Substitutions in a minibinder against ribosomal RNA small subunit methyltransferase J

The target is bacterial ribosomal RNA small subunit methyltransferase J: MHRSQIMTQVYITTTETALIDHAMALSTELNIPYNPSPEGTDVFTLKVTHAGLELTALDHSKQKPLRIDFLSGSNYHRYRFGGGKRQLIGRAIGLKSGYKPTILDITAGLGRDGFVLASLGCSVTLVERSSILYALLRDGLQRAHSATWFQTLSLTLHHQEACTYLASLPPEQYPEVIYCDPMFPESKQSALVKKDMRLLRDLIGDDLDADQLLPHSLKVATKRVVVKRHLHAPFINQTTPSIQFKGKSSRYDVYLRQA

The starting binder is: MGYTAEDAVVFRAFAREILKNKKLRESFGLSKEALREFFEGDEDLDDSDFADAFDEFILDHIEDDLFDEFDRKLERFR

Co-folded model of the target and the binder:
Amino acid sequence: MHRSQIMTQVYITTTETALIDHAMALSTELNIPYNPSPEGTDVFTLKVTHAGLELTALDHSKQKPLRIDFLSGSNYHRYRFGGGKRQLIGRAIGLKSGYKPTILDITAGLGRDGFVLASLGCSVTLVERSSILYALLRDGLQRAHSATWFQTLSLTLHHQEACTYLASLPPEQYPEVIYCDPMFPESKQSALVKKDMRLLRDLIGDDLDADQLLPHSLKVATKRVVVKRHLHAPFINQTTPSIQFKGKSSRYDVYLRQA
Amino acid sequence: MGYTAEDAVVFRAFAREILKNKKLRESFGLSKEALREFFEGDEDLDDSDFADAFDEFILDHIEDDLFDEFDRKLERFR
């Protein structure tokens, strides 16, 4: 099935004269065209603003833009109220008193799970292949460094395809845990218009690449691979996990590394 | 940072207030039907388990930028 009949476009833009040089530099870096007055249907913009980088679907301009912010909103909520030993993600990665594993999140996305893991005290490396998500995430991380509490977290970000990144690691740099959320979080943005969610999924990709990620991850992680799934989703590659931790809407499938 | 035992009790009470109070529920964009469905499965949970489950529910159902208002209203509910 060809997608040639749908022409999704992404432009970098700004409405601030003072930010044009920044927007054009970003355009060059990401190889996404700069357009000061984007128009049309099925158009997304990465808008450079004084508050940060914002993603918007142009034909739904009344909808709030997507901006990653670790210092407020749901991320700050999870920092204040989440964490601890009762959270399923902490159990899935093997978090224990006195033990904080090193984490590689090979599907960083919006950075929410990686941020939670870092907030629990883990050293977290984020890998994201999408130029759009990478730019949003980098911008959110850069702005978050204004907060002293955020500076204590260990979060690093790489713009790279996950399997390429894994192949580049020397064994002395292998993480203890690899974390993978191969599904696009379609239900977690339920307040977004459904058309925008479909278009965003087309821009960011879907979880079909996950079948490739699990085998490569199992060769690298020294302790375990953790895969986030919708509660009733089939197992990745039909491979039975060693352990499962089930929540109300999602689960974590844990693949233990054997000697 | 995380839930204390006291925070879990307050969070559970606040969740019940959201179910009862139409204006509050609508300010977060929450459907009464989704909340009723959530509560039908939870009568046997202790407060800590309830808090974890409800936190997962709101992260799935509330817009990210409404959490500052959510947290402010939770603090005032004390």

All structures and effects on binding described here are inferred by computation, not observed in experiments.

1. With asparagine in place of Glu56 and aspartate in place of Phe67, the variant is expected to be a much weaker binder than its parent, the starting design. The parent's Glu56 hydrogen-bonds to target Ser250 and the Lys248 backbone, while its Phe67 rests against target Gly73, Ser74 and His77. The variant cannot be placed reliably, but a small charged group seems a poor substitute for that ring.

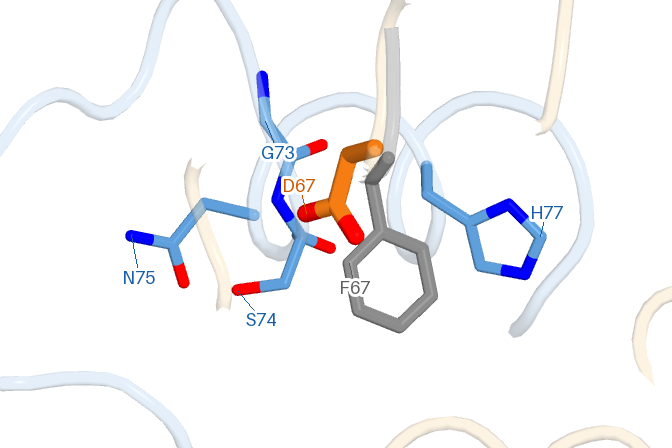
Aspartate (orange) in place of Phe67 (gray), overlaid on the parent's pose, with target Gly73, Ser74, Asn75 and His77 in blue. The close-ups each come from a single predicted structure, whose polar contacts are dashed; some don't hold up in repeat predictions, and the text doesn't count them.

2. Asparagine in place of Asp68 and phenylalanine in place of Asp71 bring a large predicted loss. The two aspartates accept hydrogen bonds from the target's Gly73 backbone and His77, respectively. Phenylalanine cannot make the latter bond, which may matter, although the new arrangement is uncertain.

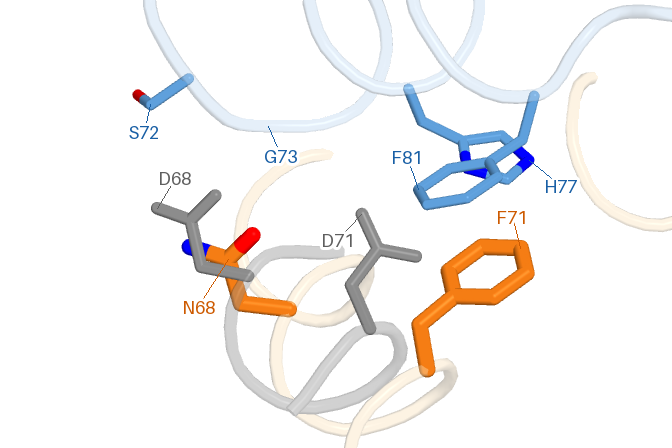
Asparagine in place of Asp68 and phenylalanine in place of Asp71, with target Gly73, His77 and Phe81.

3. Tyrosine in place of Asp60 and leucine in place of Phe67 are strongly disfavored by the calculation. They remove a carboxylate bonded to target Ser249 and the ring beside target His77, and no dependable pose emerges. Hydrophobicity alone may not suffice at binder position 67, though the tyrosine could equally be responsible.

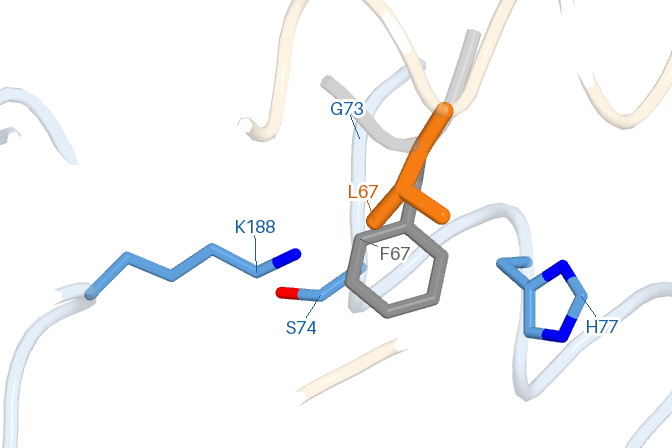
Leucine in place of Phe67, with target Gly73, Ser74 and His77.

4. With arginine in place of Phe67 and leucine in place of Phe70, the modelled interaction gets much weaker. The variant's contacts are unresolved. Of the parent's two rings only Phe67 touches the target consistently, making it the likelier cause, although Phe70 could support the binder's fold.

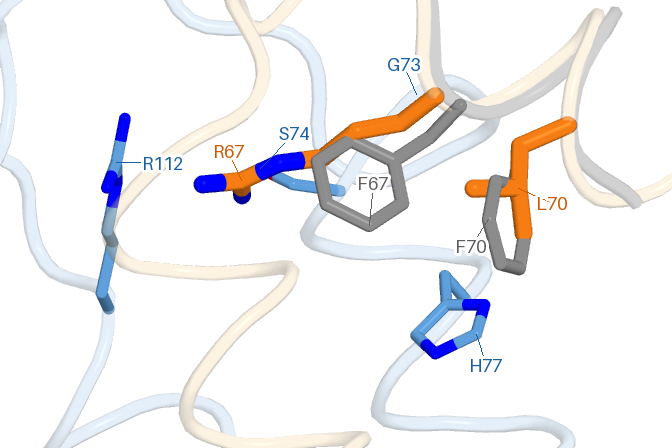
Arginine in place of Phe67 and leucine in place of Phe70, overlaid on the parent's pose, with target Ser74, His77 and Arg112.

5. Proline in place of Asp49 and phenylalanine in place of Leu59 give a large predicted loss. In the parent's fourth helix, Asp49 only grazes target Arg86, while Leu59 lies against target Arg78. Proline may disturb the helix, or the ring may be too bulky; without a trustworthy pose, both remain possible.

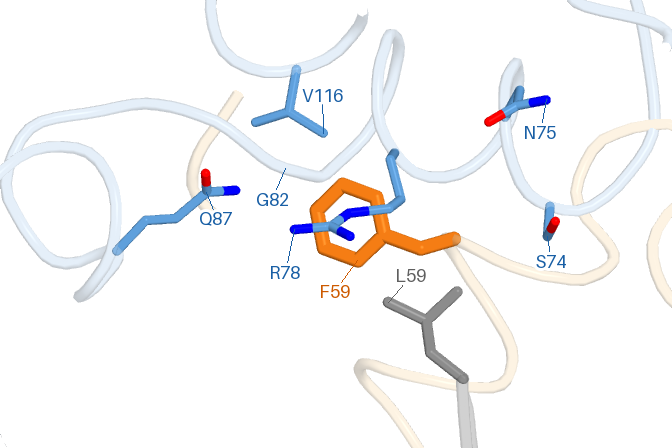
Phenylalanine in place of Leu59, overlaid on the parent's pose, with target Ser74, Asn75 and Arg78.

6. A variant with tryptophan in place of Asp52 and aspartate in place of Leu59 is expected to be a weaker binder. Where Asp52 hardly reaches target Arg86, tryptophan settles against target Gly84, Gln87, Leu88 and Gly247. The new aspartate trades leucine's packing on target Arg78 for salt bridges to Arg78 and Lys85. These added contacts do not explain the loss, though stripping water from a charge may be costly.

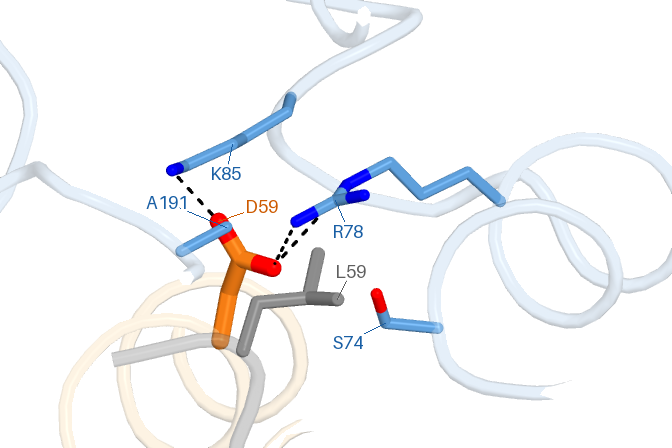
Aspartate in place of Leu59, with target Arg78 and Lys85.

7. Glutamate in place of Asp46, together with phenylalanine in place of Asp71, is heavily disfavored. The parent's Asp46 sits in a loop without lasting target contact, whereas its Asp71 engages target His77 and Phe81. Both variants carrying this phenylalanine lack a reliable pose, which suggests that the site prefers a small polar group.

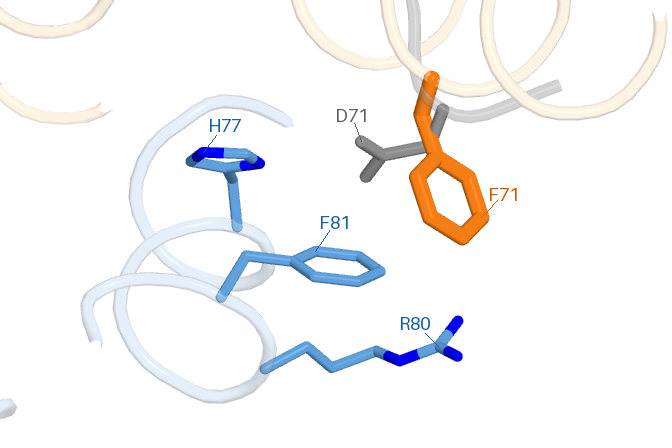
Phenylalanine in place of Asp71, with target His77, Arg80 and Phe81.

8. Tyrosine in place of Gly2 and histidine in place of Asp68 weaken the modelled interaction. In the parent, the Gly2 backbone and Asp68 hydrogen-bond to the target's main chain at Arg80 and Gly73, respectively. Larger residues might upset either bond, but the new geometry is too uncertain to tell.

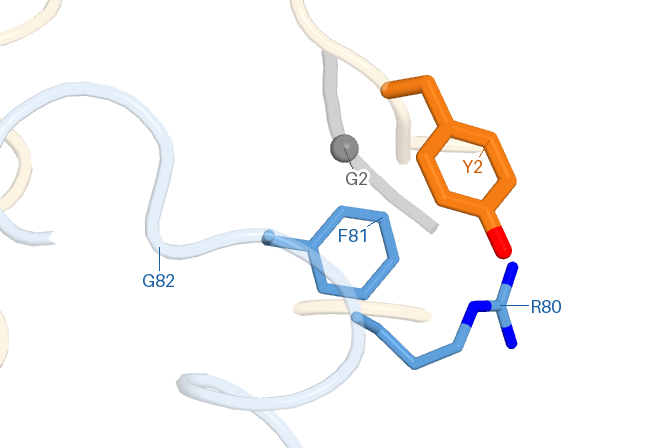
Tyrosine in place of Gly2, with target Arg80, Phe81 and Gly82.

9. Tyrosine in place of Glu56 and isoleucine in place of Leu74 produce a predicted loss. The tyrosine bonds to target Tyr252 instead of Ser250 and the Lys248 backbone, while binder position 74 has no persistent contact either way. Binder Asp64 also loses its packing on target Ser74, so the cost may extend beyond the substituted sites.

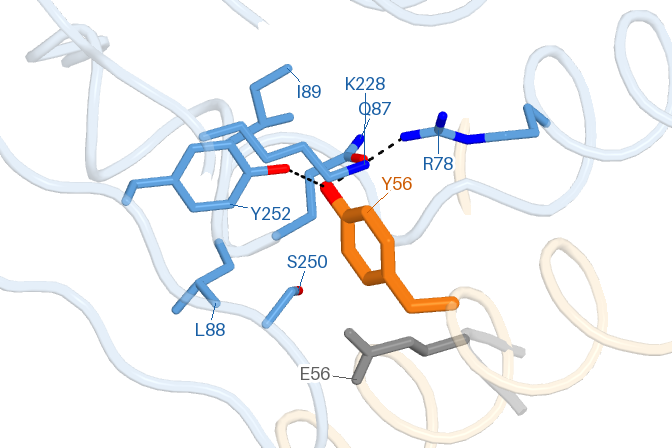
Tyrosine in place of Glu56, with target Ser250 and Tyr252 among the surrounding residues.

10. Methionine in place of Val10 and glutamate in place of Gly41 produce a large predicted gain, and this variant becomes the parent. Glu41 forms a salt bridge with target Lys248, which glycine scarcely reaches. Unlike valine, Met10 brushes target Phe81, and binder Phe11 now packs there too. Binder Glu56 exchanges its bond to target Ser250 for one to the Ser249 backbone. Charge pairing and nonpolar contact may both contribute.

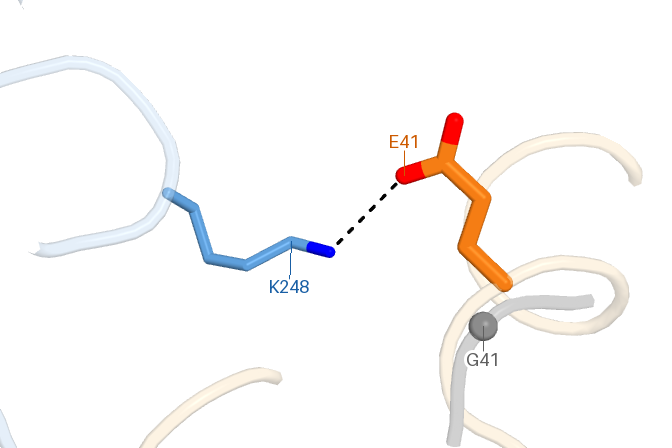
Glutamate in place of Gly41, with target Lys248.

11. Methionine in place of Tyr3 and asparagine in place of Asp64 are strongly favored by the calculation, and both pass into the new parent. Binder Asp64 pairs with target Arg112 and Lys194 but lies close to the target's negative Asp196. Asparagine keeps the contacts with target Ser74 and hydrogen-bonds to Lys194 and Asp196, plausibly turning repulsion into attraction. Met3 largely gives up tyrosine's packing on target Phe81 and Gly83, while binder Met1 and Gly2 gain contacts with target Arg80, so the credit may be shared.

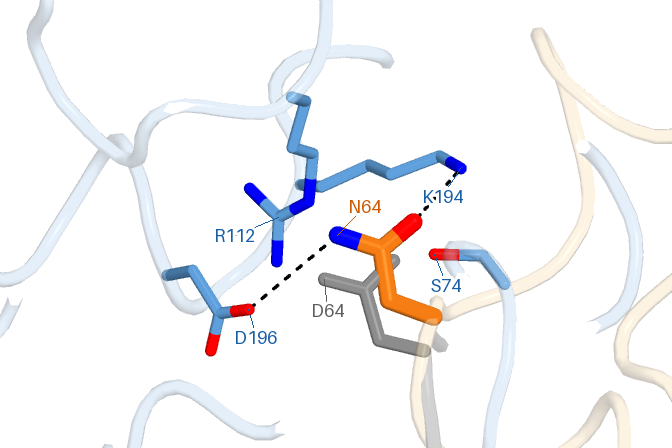
Asparagine in place of Asp64, with target Ser74, Arg112, Lys194 and Asp196.

12. Asparagine in place of both Ser48 and Asp55 leaves predicted binding essentially unchanged, and the parent stays. Binder position 48 loses its hydrogen bond to target Arg86, while position 55 keeps its bond to target His77 and adds one to the Phe81 backbone. The effects may cancel, or both may be small.

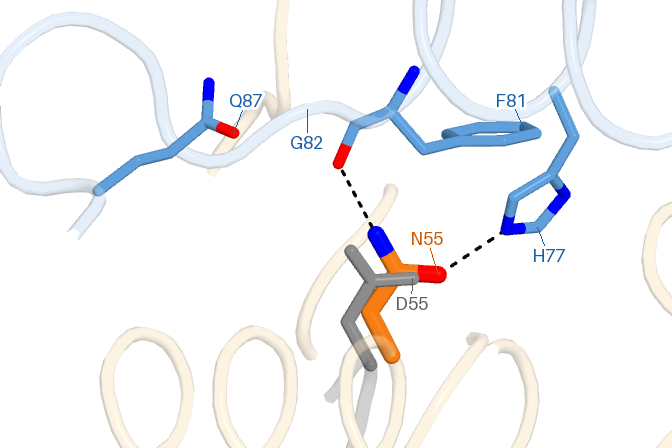
Asparagine in place of Asp55, with target His77 and Phe81.

13. With histidine in place of Asp42 and aspartate in place of Asn64, the modelled interaction gets weaker. Histidine forfeits the salt bridge to target Lys248. The restored aspartate pairs with target Arg112 again but lacks the amide's bonds to Lys194 and Asp196. This fits a preference for asparagine without isolating it.

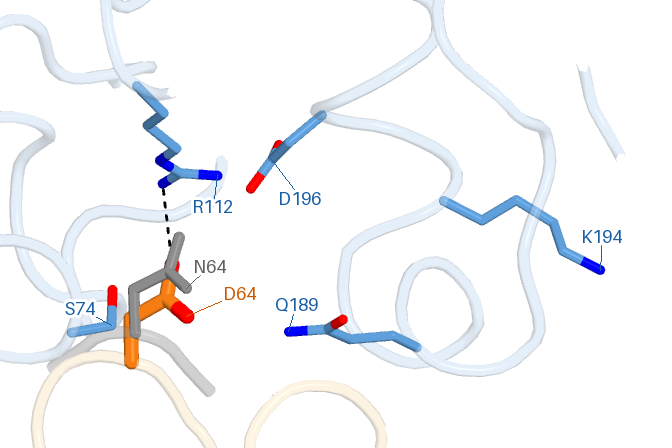
Aspartate in place of Asn64, with target Ser74, Arg112, Lys194 and Asp196.

14. Arginine in place of Phe67 and asparagine in place of Asp68 are expected to make a far weaker binder. Both original residues contact target Gly73, and the variant has no well-defined pose. Every replacement of Phe67 accompanies a large predicted loss, which implicates the ring, although it is never changed alone.

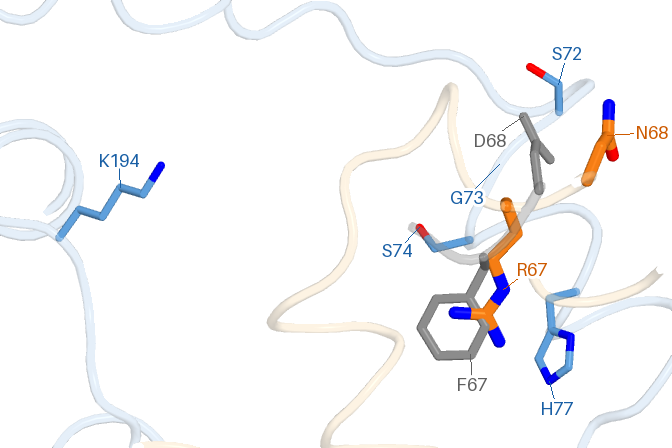
Arginine in place of Phe67 and asparagine in place of Asp68, with target Gly73, Ser74 and His77.

15. Glutamate in place of both Asp7 and Asp65 is disfavored by the calculation. Binder position 65 keeps this parent's salt bridge to target Lys195, while position 7 leaves target Phe81 to pair with Arg80. Binder Met10 and Phe11 also lose their packing on Phe81, which may outweigh the new salt bridge.

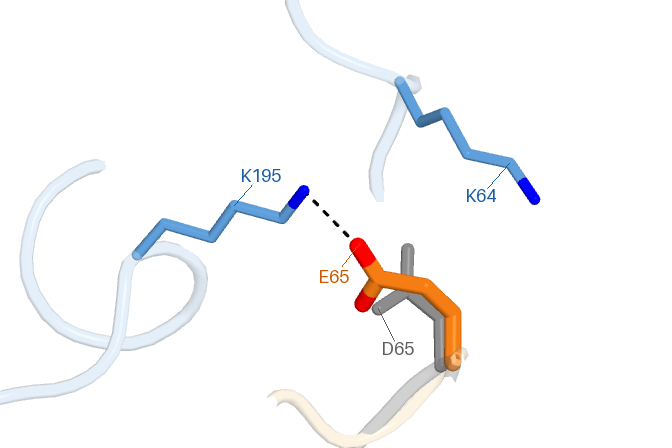
Glutamate in place of Asp65, with target Lys64 and Lys195.

16. Glutamine in place of Asp42 and tyrosine in place of Asp65 bring a large predicted loss. The salt bridges to target Lys248 and Lys195 disappear, neither new side chain finds a regular partner, and the binder shifts. The two acids probably help hold it in register.

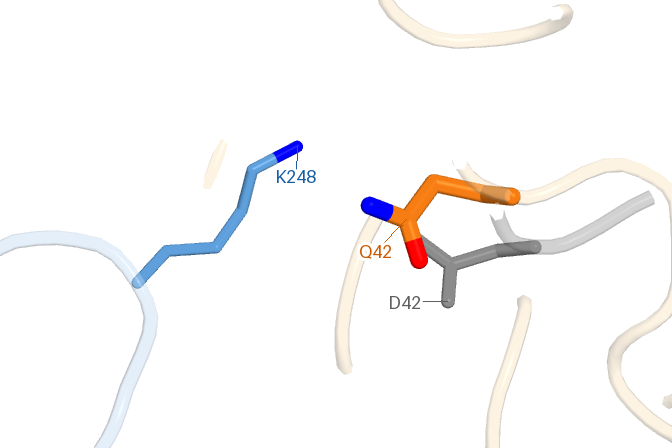
Glutamine in place of Asp42, with target Lys248.

The best design is variant 11, which carries Met3, Met10, Glu41 and Asn64 and is expected to be a much stronger binder than the start: MGMTAEDAVMFRAFAREILKNKKLRESFGLSKEALREFFEEDEDLDDSDFADAFDEFILDHIENDLFDEFDRKLERFR

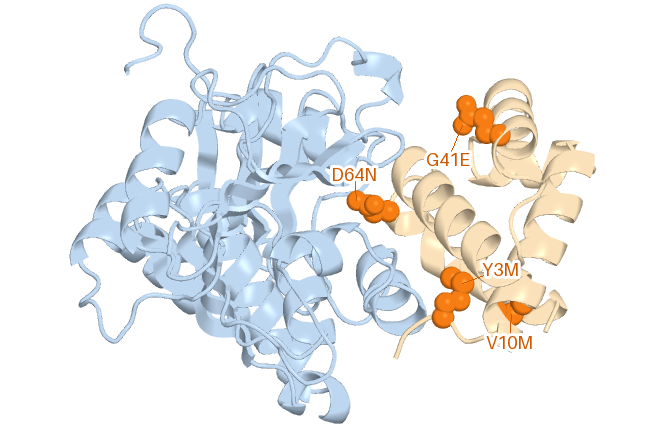
The final complex, with the target pale blue, the binder pale orange and the side chains that differ from the start as orange spheres.

The predictions favor a binder that meets the target's basic residues with acids: Glu41 and Asp42 for target Lys248, and Asp65 for target Lys195. At binder position 64, where the target's acidic Asp196 lies near Lys194, a neutral amide appears preferable. Asparagine also seems tolerated at binder position 55.

They also favor an aromatic ring at binder position 67, against target Gly73, Ser74 and His77, with the small hydrogen-bond acceptors Asp68 and Asp71 alongside it. Binder Leu59 supplies nonpolar packing on target Arg78, as Met10 and Phe11 do on target Phe81, while binder Glu56 and Asp60 hydrogen-bond to the target loop at Lys248 and Ser249.

The changes to avoid appear to be replacing the binder's Phe67, putting a bulky hydrophobe at position 71, removing the acids that face lysines, and trading nonpolar packing for an extra salt bridge. Because every substitution comes with a partner, each of these preferences remains an inference.